Designing an antibody Fv against ribosomal protein eL33A

How does an antibody grip a surface where oily and charged groups lie side by side? This site on the eukaryotic large ribosomal subunit protein eL33A mixes aromatic rings and leucines, which favor burial, with arginines and a polar N-terminal stretch, which need water or a suitable partner.

The target sequence: MAESHRLYVKGKHLSYQRSKRVNNPNVSLIKIEGVATPQDAQFYLGKRIAYVYRASKEVRGSKIRVMWGKVTRTHGNSGVVRATFRNNLPAKTFGASVRIFLYPSNI

The starting design: VH: QVQLQQWGAGLLKPSETLSLTCAVYGGSFRHAIYSWIRQPPGKGLEWIGEITDDGTAYYNPSLKSRVTMSVDTSKNQFSLKVSSVTAADTAVYFCARKGILETDDEVWGKGTTVTVSS VL: QSVLTQPPSASGTPGQRVSISCSGSSSDVRLVYVWWYQQLPGTAPKLLIFLNNRRPSGVPDRFSGSKSGTSASLAISGLRSEDEADYYCAAAGFGLPGPVFGTGTKVTVL

Modelled complex:
């Protein structure tokens, strides 16, 4: 069976950035599929990222909603990245899938 | 199934502005990346630029001083302008759509031949 | 001046396997994601391979892609006369100035 092609890379919303005892909900930590080092994570800086979900109410003929953000910098040594979103992702989305788009190019 | 139809003036004089339009049929204009790509006669493909449906554009650095792209969401259209054309801008120009929310095929227009007279 | 180099041509007889390389012009180039396009004479390019080795719906499994470090390859197994076309890689990666197409390869079926 041919896989439906996709124009994005899969990721997961892990958590918020933390200082010692305090979460920073303005910054989300994202694990990008197949990215294990900060060197490889560098490619994704500046890329657009989306959380896509289905709402109960239609708006302009669609129940699909998108929360847009961008990858801002690398985090740690395991290939995790930091992302900021126009509207902060809610905590209930920890573990949820996100989509990282390879466009527009930041270089 | 999504389809693209493109049009614009095919014969230009040097220094004129190239203007092309591409319309989206059979699917949503929203949540997509739209591109223009050109191919000079007998040569390879050259990316011109891309624009998301919200109007954010990025251009090939070699062309960016002369290129403008725009969207018109009310008409399901996106457009390309290339100013100050020369014979080097003679090419077939393609528009393309890449959906960003759904698994759909990348779709290309059939091309518009543009000739800049010498 | 393209930073992605392909052989200008490749050929085979029906049933053979043909491979087309796509490589960066310097050791500073590292490919992260590679696409392959087929362009039949007089038509627009068609996507064959995305994200290195994945096929869109409707593309036969005799087309396959691979990537390592600085280069990528498209393989066409069981070559057919309808495969006679121009083939382009495109890539994103380190050392590349944004979206880039390769130089193109004309495949001839003998």
């Amino acid at each position: 069976m041919a896989e439906s092609h996709r124009l994005y890379v899969k990721g997961k919303h892990l958590s918020y950035q933390r200082s010692k005892r305090v979460n920073n909900p303005n910054v989300s930590l994202i694990k990008i599929e197949g990215v294990a080092t900060p060197q490889d994570a560098q490619f994704y800086l500046g890329k657009r990222i989306a959380y896509v979900y289905r709402a109960s109410k239609e708006v302009r003929g669609s129940k699909i909603r998108v929360m847009w953000g961008k990858v801002t910098r690398t985090h740690g040594n395991s290939g995790v990245v930091r992302a900021t979103f126009r509207n902060n992702l809610p905590a209930k989305t920890f573990g949820a899938s996100v989509r990282i788009f390879l466009y527009p190019s930041n270089i | 199934q999504v389809q693209l139809q493109q049009w614009g003036a095919g014969l230009l004089k040097p220094s004129e502005t190239l203007s092309l339009t591409c319309a989206v049929y059979g699917g949503s204009f929203r949540h997509a990346i739209y591109s223009w790509i050109r191919q000079p006669p007998g040569k390879g493909l050259e990316w011109i630029g891309e624009i998301t449906d919200d109007g954010t554009a990025y251009y090939n650095p070699s062309l960016k001083s002369r290129v403008t792209m725009s969207v018109d969401t009310s008409k399901n259209q996106f457009s390309l302008k290339v100013s100050s054309v020369t014979a080097a801008d003679t090419a077939v120009y393609f528009c393309a759509r890449k959906g960003i929310l759904e698994t759909d095929d990348e779709v290309w227009g059939k091309g518009t031949t543009v000739t800049v007279s010498s | 001046q393209s930073v992605l180099t392909q052989p200008p041509s490749a050929s085979g007889t029906p049933g053979q396997r043909v491979s087309i390389s796509c490589s960066g012009s310097s050791s500073d180039v590292r490919l992260v994601y590679v696409w392959w396009y087929q362009q039949l004479p007089g038509t627009a390019p068609k996507l064959l391979i995305f994200l290195n080795n994945r096929r869109p719906s409707g593309v036969p499994d005799r087309f396959s892609g691979s990537k390592s470090g600085t280069s990528a390859s498209l393989a066409i197994s069981g070559l057919r006369s309808e495969d006679e076309a121009d083939y382009y890689c495109a890539a994103a990666g380190f050392g590349l100035p944004g979206p880039v197409f390769g130089t193109g390869t004309k495949v001839t079926v003998l």

Binder residues carry the label VH or VL, and numbered residues without one belong to the target. Numbering runs sequentially along each chain. Nothing here is measured in a laboratory: every structure and every outcome is a computed prediction. Each round is compared with the parent sequence, the best design up to that point.

Round 1. Problem: The framework residue VL Phe50 rests against His5 and Arg6, and VL Pro56 in CDR-L2 touches His5. What is your verdict on VL F50Y with VL P56Q: a help, a hindrance, or neither? Solution: Neither, by prediction, so the parent sequence stays. The tyrosine keeps both neighbors, while the glutamine finds no lasting partner. The proline's contact seems dispensable, at least in this pairing.

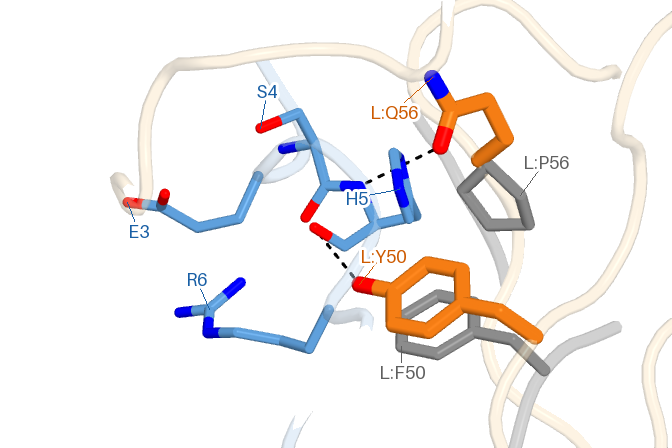
VL F50Y and VL P56Q near Glu3, Ser4, His5 and Arg6, with old side chains gray, new ones orange and target residues blue. Here and below, any dashes link polar atoms that lie close in one sampled model; the text follows the consensus of the predictions, so the two can differ.

Round 2. Problem: Would VL F50L, which removes the ring lying against His5 and Arg6, disrupt binding? Solution: No, predicted binding looks undisturbed, and the edit is not kept. The leucine settles against Leu7 instead, and VH Glu102 comes near the similarly charged Glu3. This position appears to accept several bulky side chains, aromatic or not.

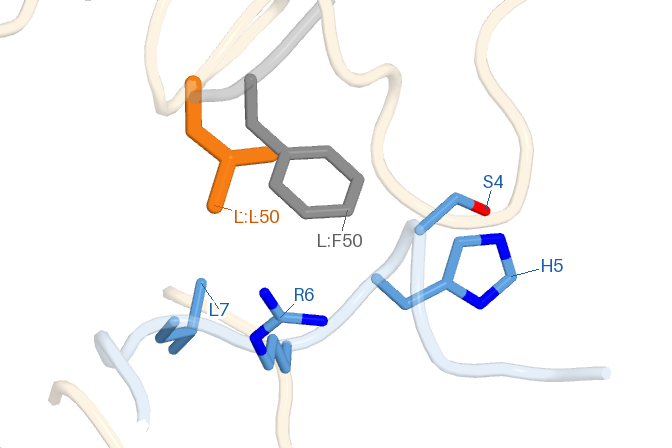
VL F50L with target Ser4, His5, Arg6 and Leu7.

Round 3. Problem: VH Tyr58 in CDR-H2 only grazes Pro104 and Ser105. Is the VH Y58L variant a stronger binder? Solution: No, it is predicted to bind about as well, and the parent sequence stands. The leucine lies against Arg48 and Pro104, but these contacts probably add little beyond what the tyrosine offers.

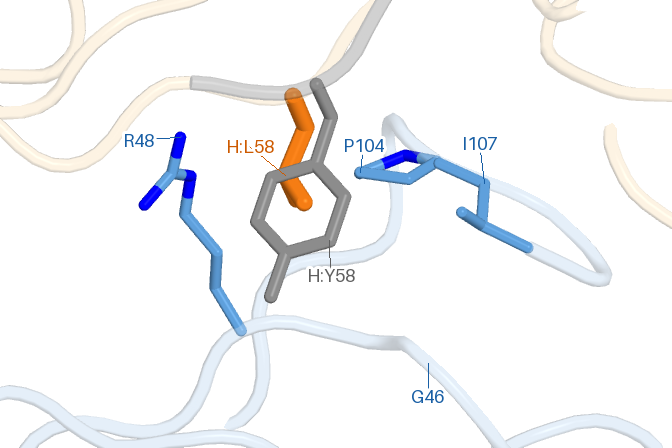
VH Y58L near Gly46, Arg48, Pro104 and Ile107, with the old binder laid onto the new pose.

Round 4. Problem: VL Phe94 in CDR-L3 leans on Gln42 and Phe43 in a target helix. Is VL F94Y a help, a hindrance, or neither? Solution: Neither, really, in the model, so phenylalanine stays. The tyrosine keeps those contacts and adds a hydrogen bond to the Gln39 backbone, while some VH contacts shift. A new hydrogen bond may merely repay the cost of taking its partners out of water.

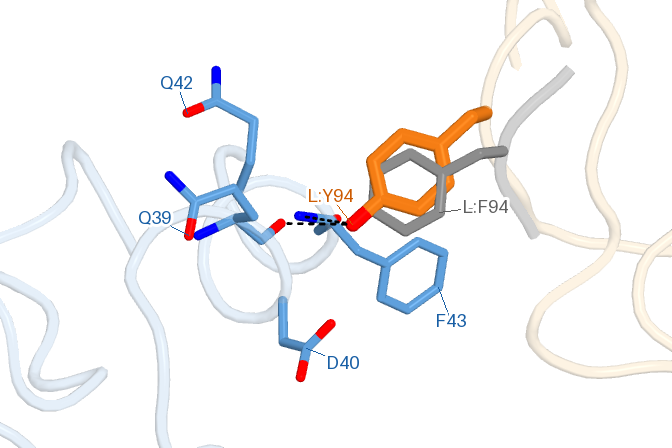
VL F94Y beside target Gln39, Asp40, Gln42 and Phe43.

Round 5. Problem: VH Asp54 in CDR-H2 scarcely reaches Arg48, and VL Ala92 in CDR-L3 touches Phe43. Would VH D54E with VL A92F disrupt binding? Solution: No, the pair enhances predicted binding, and both edits enter the parent sequence. The longer glutamate forms salt bridges with Arg48 and Arg86, and the phenylalanine fits among Phe43, Leu102, Tyr103 and Ser105. Better charge pairing and greater nonpolar burial are both plausible causes, but the edits arrive together, so neither can claim the credit.

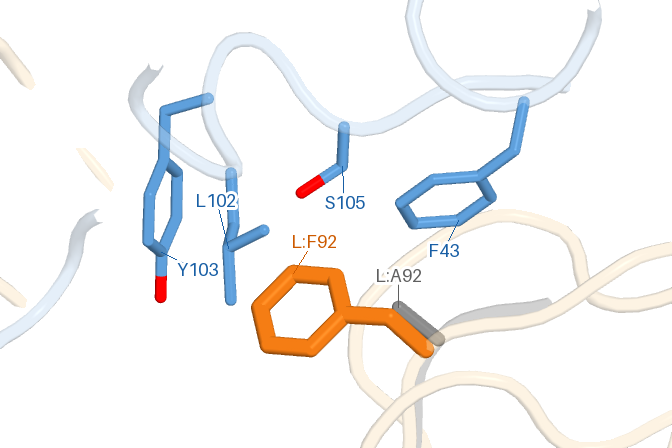
VL A92F among target Phe43, Leu102, Tyr103 and Ser105.

Round 6. Problem: VL Gly93 in CDR-L3 just brushes Phe43. Is the VL G93W variant a stronger binder? Solution: No, it is predicted to be weaker, and glycine stays. The tryptophan makes no stable contact with the target. Although VH Tyr58 gains Asn106, VH Glu54 loses its salt bridge to Arg48 and VH Leu101 its backbone hydrogen bond to Arg99. The added bulk may shift how the whole Fv sits.

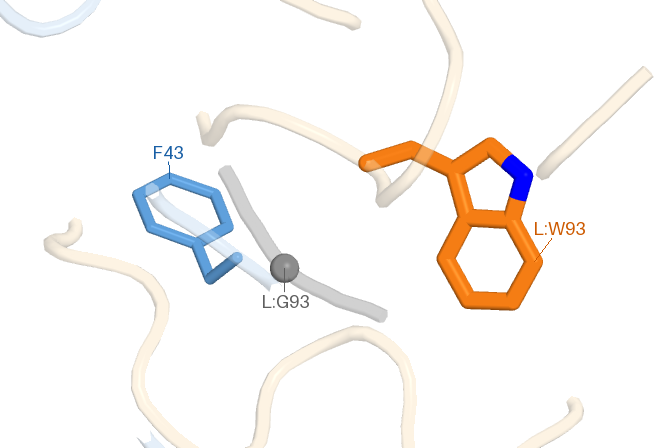
VL G93W with target Phe43.

Round 7. Problem: VH Ile33 in CDR-H1 sits against Leu7 and Tyr103, and VL Arg30 in CDR-L1 forms a salt bridge with Asp40. How do you judge VH I33K with VL R30N: help, hindrance, or neither? Solution: A large hindrance to predicted binding, and both edits are dropped. The lysine trades nonpolar packing for a hydrogen bond to the Tyr103 backbone, and the asparagine touches Phe43 in place of Asp40. VH Glu54 also loses Arg48, and VL Phe94 leaves the helix. Placing a charge among oily groups could be costly, as could breaking the Asp40 pairing, and this round cannot separate the two.

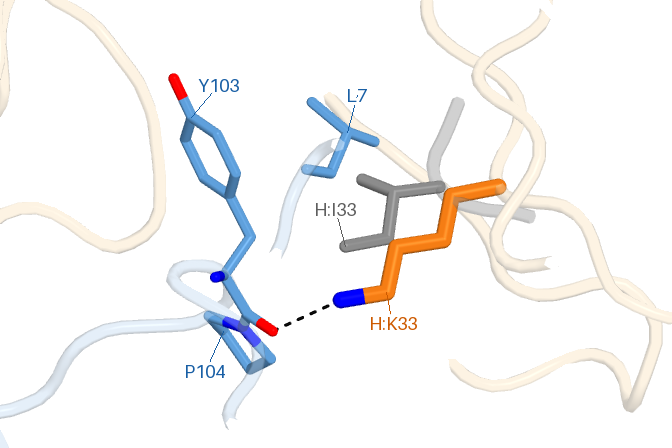
VH I33K with target Leu7, Tyr103 and Pro104.

Round 8. Problem: VL Arg55 in CDR-L2 shares a backbone-to-backbone hydrogen bond with Glu3. Would VL R55I disrupt binding? Solution: No, modelled binding looks undisturbed, and the parent sequence is unchanged. Isoleucine keeps the bond, and VH Trp47 and VH Pro61 pick up Ile107. A contact made through the main chain presumably depends little on the side chain.

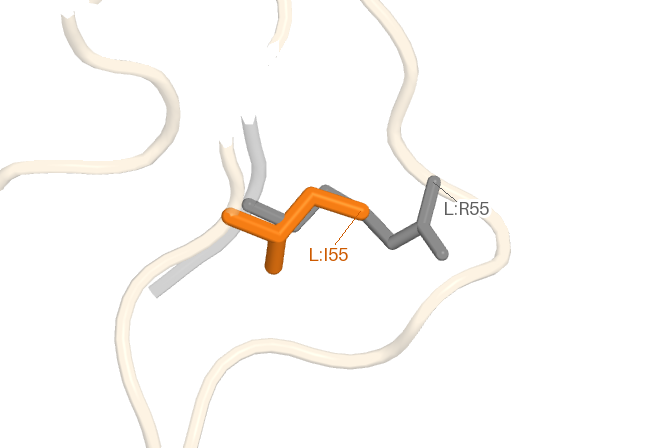
VL R55I, with no target residue near enough to be drawn.

Round 9. Problem: VH Thr52 in CDR-H2 makes only glancing contact with Arg48. Is the VH T52W variant a stronger binder? Solution: Yes, stronger by prediction, and it becomes the parent sequence. The indole lies against Arg48, Trp68 and Phe101, while VH Leu101 gains Ile64 and gives up its backbone bond to Arg99. A broad ring suits both aromatic neighbors and arginine's flat cation, and it likely covers surface that threonine cannot reach.

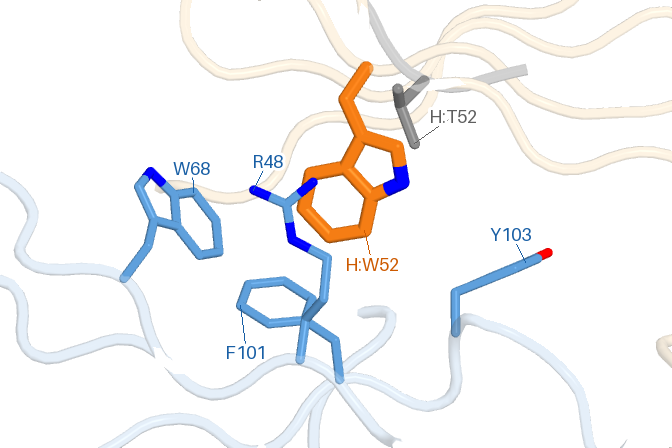
VH T52W with target Arg48, Trp68, Phe101 and Tyr103.

Round 10. Problem: VH Ile100 in CDR-H3 presses on Trp68 and Phe101 and makes a backbone hydrogen bond to Arg99. What is your verdict on VH I100E? Solution: A severe hindrance in the prediction, so isoleucine stays. The model can no longer place the binder reliably, leaving no new contacts to interpret. The likely cause is the cost of burying a carboxylate against aromatic rings.

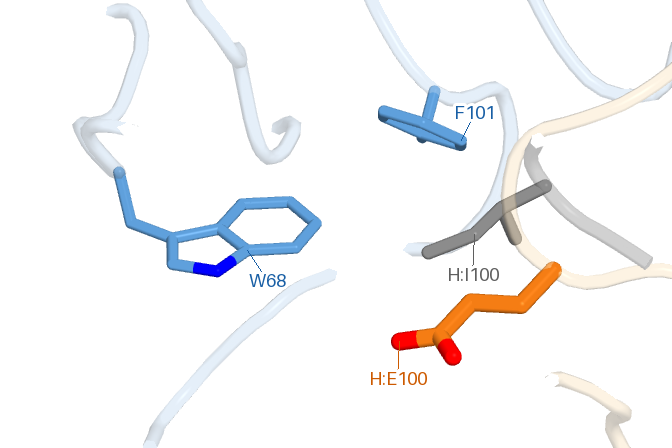
VH I100E with target Trp68 and Phe101.

Round 11. Problem: VL Gly93 now lightly touches Phe43 and Asn106. Would VL G93D disrupt binding? Solution: Yes, predicted binding weakens, and the edit is set aside. The aspartate makes a backbone hydrogen bond to Ser105 and CDR-H1 gains contacts, but VL Phe92 loses Phe43 and VH Pro61 loses Ile107. Since both tryptophan and aspartate fare worse here, the loop probably needs glycine's small size or backbone freedom.

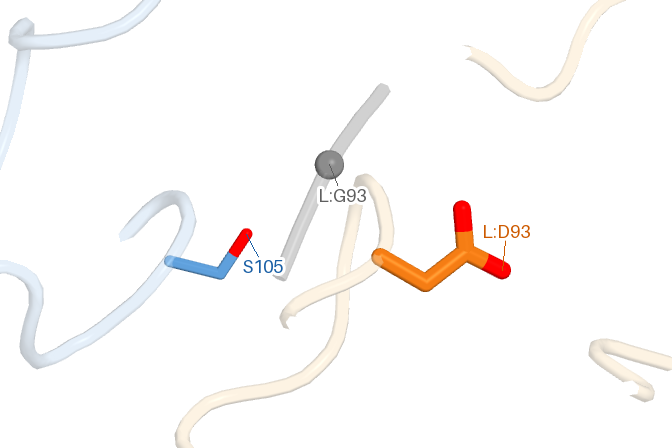
VL G93D near Ser105, with the old binder laid onto the new pose.

Round 12. Problem: VH Lys98 in CDR-H3 touches Leu7 and hydrogen-bonds to Tyr103. Is the VH K98N variant a stronger binder? Solution: Yes, it is computed to be stronger, and the edit joins the parent sequence. The asparagine keeps Leu7 and hydrogen-bonds to His5 instead. A short neutral amide may be easier to bury here than a charged amine.

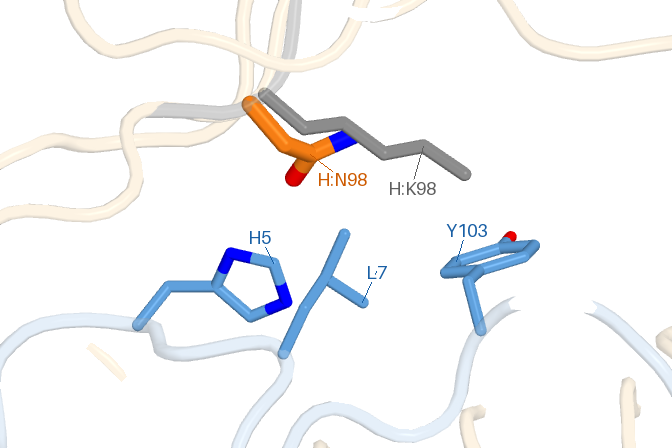
VH K98N with target His5, Leu7 and Tyr103.

Round 13. Problem: VH Tyr58 now rests on Pro104, and VL Gly98 in CDR-L3 skims Ser105. Is VH Y58T with VL G98H a help, a hindrance, or neither? Solution: Neither, as predicted by the model, and the pair is not carried forward. The threonine meets Asn106, the histidine only brushes Ser105 and Asn106, and VH Thr56 gains a hydrogen bond to Arg48. Together with round 3, this suggests that VH position 58 is undemanding.

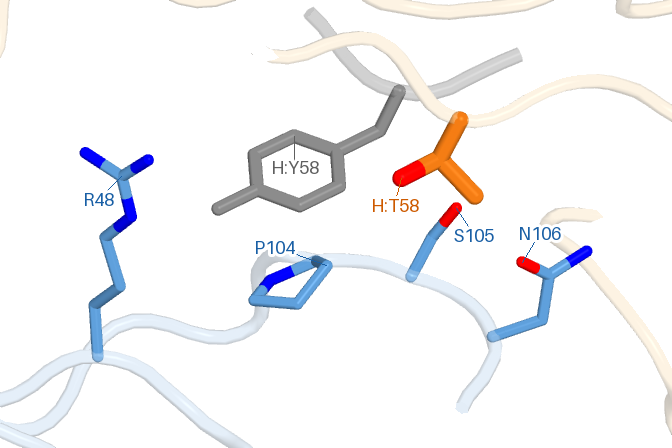
VH Y58T with target Arg48, Pro104, Ser105 and Asn106.

Round 14. Problem: VH Trp52 covers Arg48, Trp68 and Phe101. With VH Asn98 in place, would VH W52T disrupt binding? Solution: Yes, predicted binding suffers, so tryptophan stays. The threonine hardly reaches Arg48, and VL Phe92 and VL Pro99 both lose Tyr103. New hydrogen bonding between VH Glu50 and Ser105 apparently cannot replace the ring's packing, in agreement with round 9.

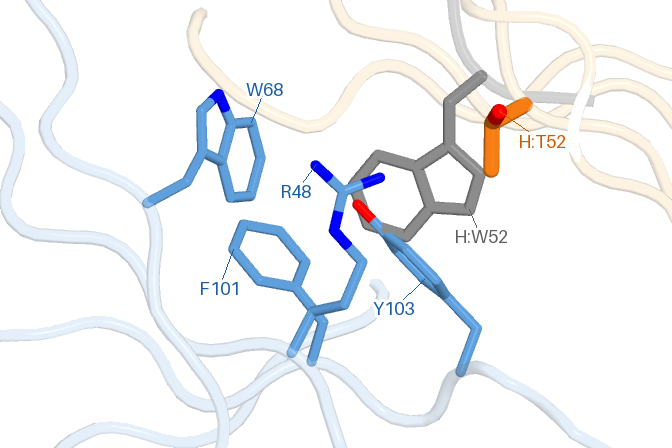
VH W52T with target Arg48, Trp68, Phe101 and Tyr103.

Round 15. Problem: VL Arg54 in CDR-L2 forms a salt bridge with Glu3 but also lies near the positive Arg6. Is the VL R54P variant a stronger binder? Solution: No, it is expected to bind about as well, and the parent sequence stands. Proline still touches Glu3, though the salt bridge disappears, as does the backbone bond between VL Ser57 and Glu3. Relief from repulsion by Arg6 may offset these losses.

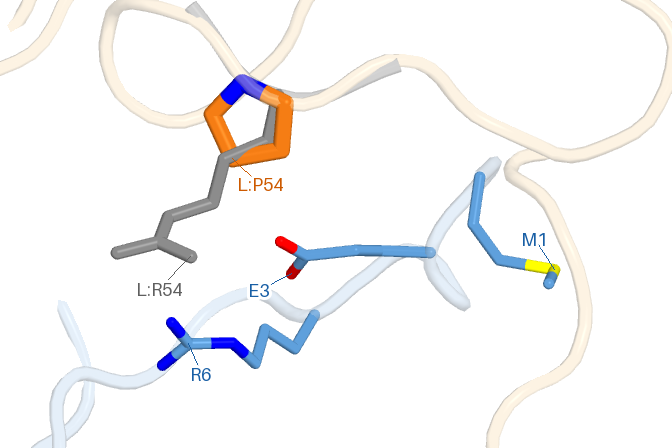
VL R54P with target Met1, Glu3 and Arg6.

The best design overall comes from round 12 and carries VH T52W, VH D54E, VH K98N and VL A92F. It ranks far above the start in predicted binding, and its interface is modelled with confidence.

The final design: VH: QVQLQQWGAGLLKPSETLSLTCAVYGGSFRHAIYSWIRQPPGKGLEWIGEIWDEGTAYYNPSLKSRVTMSVDTSKNQFSLKVSSVTAADTAVYFCARNGILETDDEVWGKGTTVTVSS VL: QSVLTQPPSASGTPGQRVSISCSGSSSDVRLVYVWWYQQLPGTAPKLLIFLNNRRPSGVPDRFSGSKSGTSASLAISGLRSEDEADYYCAAFGFGLPGPVFGTGTKVTVL

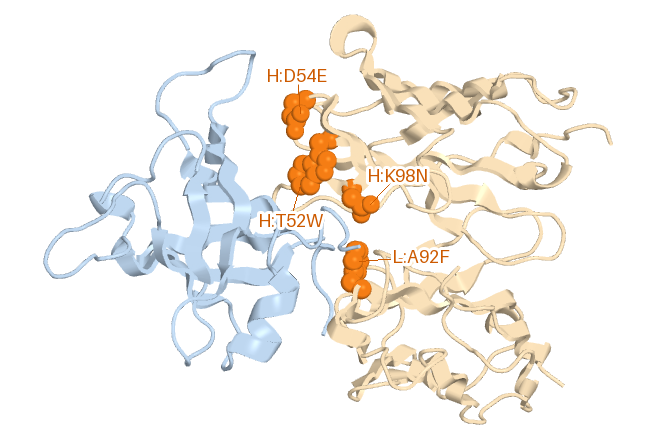
The whole final complex, with the target pale blue, the binder pale orange and side chains that differ from the start as orange spheres.

What, then, does this target want from a binder? The predictions favor nonpolar cover for Trp68 and Phe101, supplied by a broad aromatic at VH 52 and isoleucine at VH 100. They prefer a neutral amide to lysine at VH 98, beside His5 and Leu7. As a pair, they also favor glutamate at VH 54, reaching Arg48, and phenylalanine at VL 92, spanning Phe43, Leu102 and Tyr103. VL Tyr33 and VL Trp35 add further aromatic contact, although no round tests them.

The predictions argue against an acid at VH 100, against replacing VL Gly93, and against putting lysine at VH 33 while giving up VL Arg30. They leave more freedom at VH 58 and at VL 50, 54, 55, 56, 94 and 98, where the edits tried make little computed difference.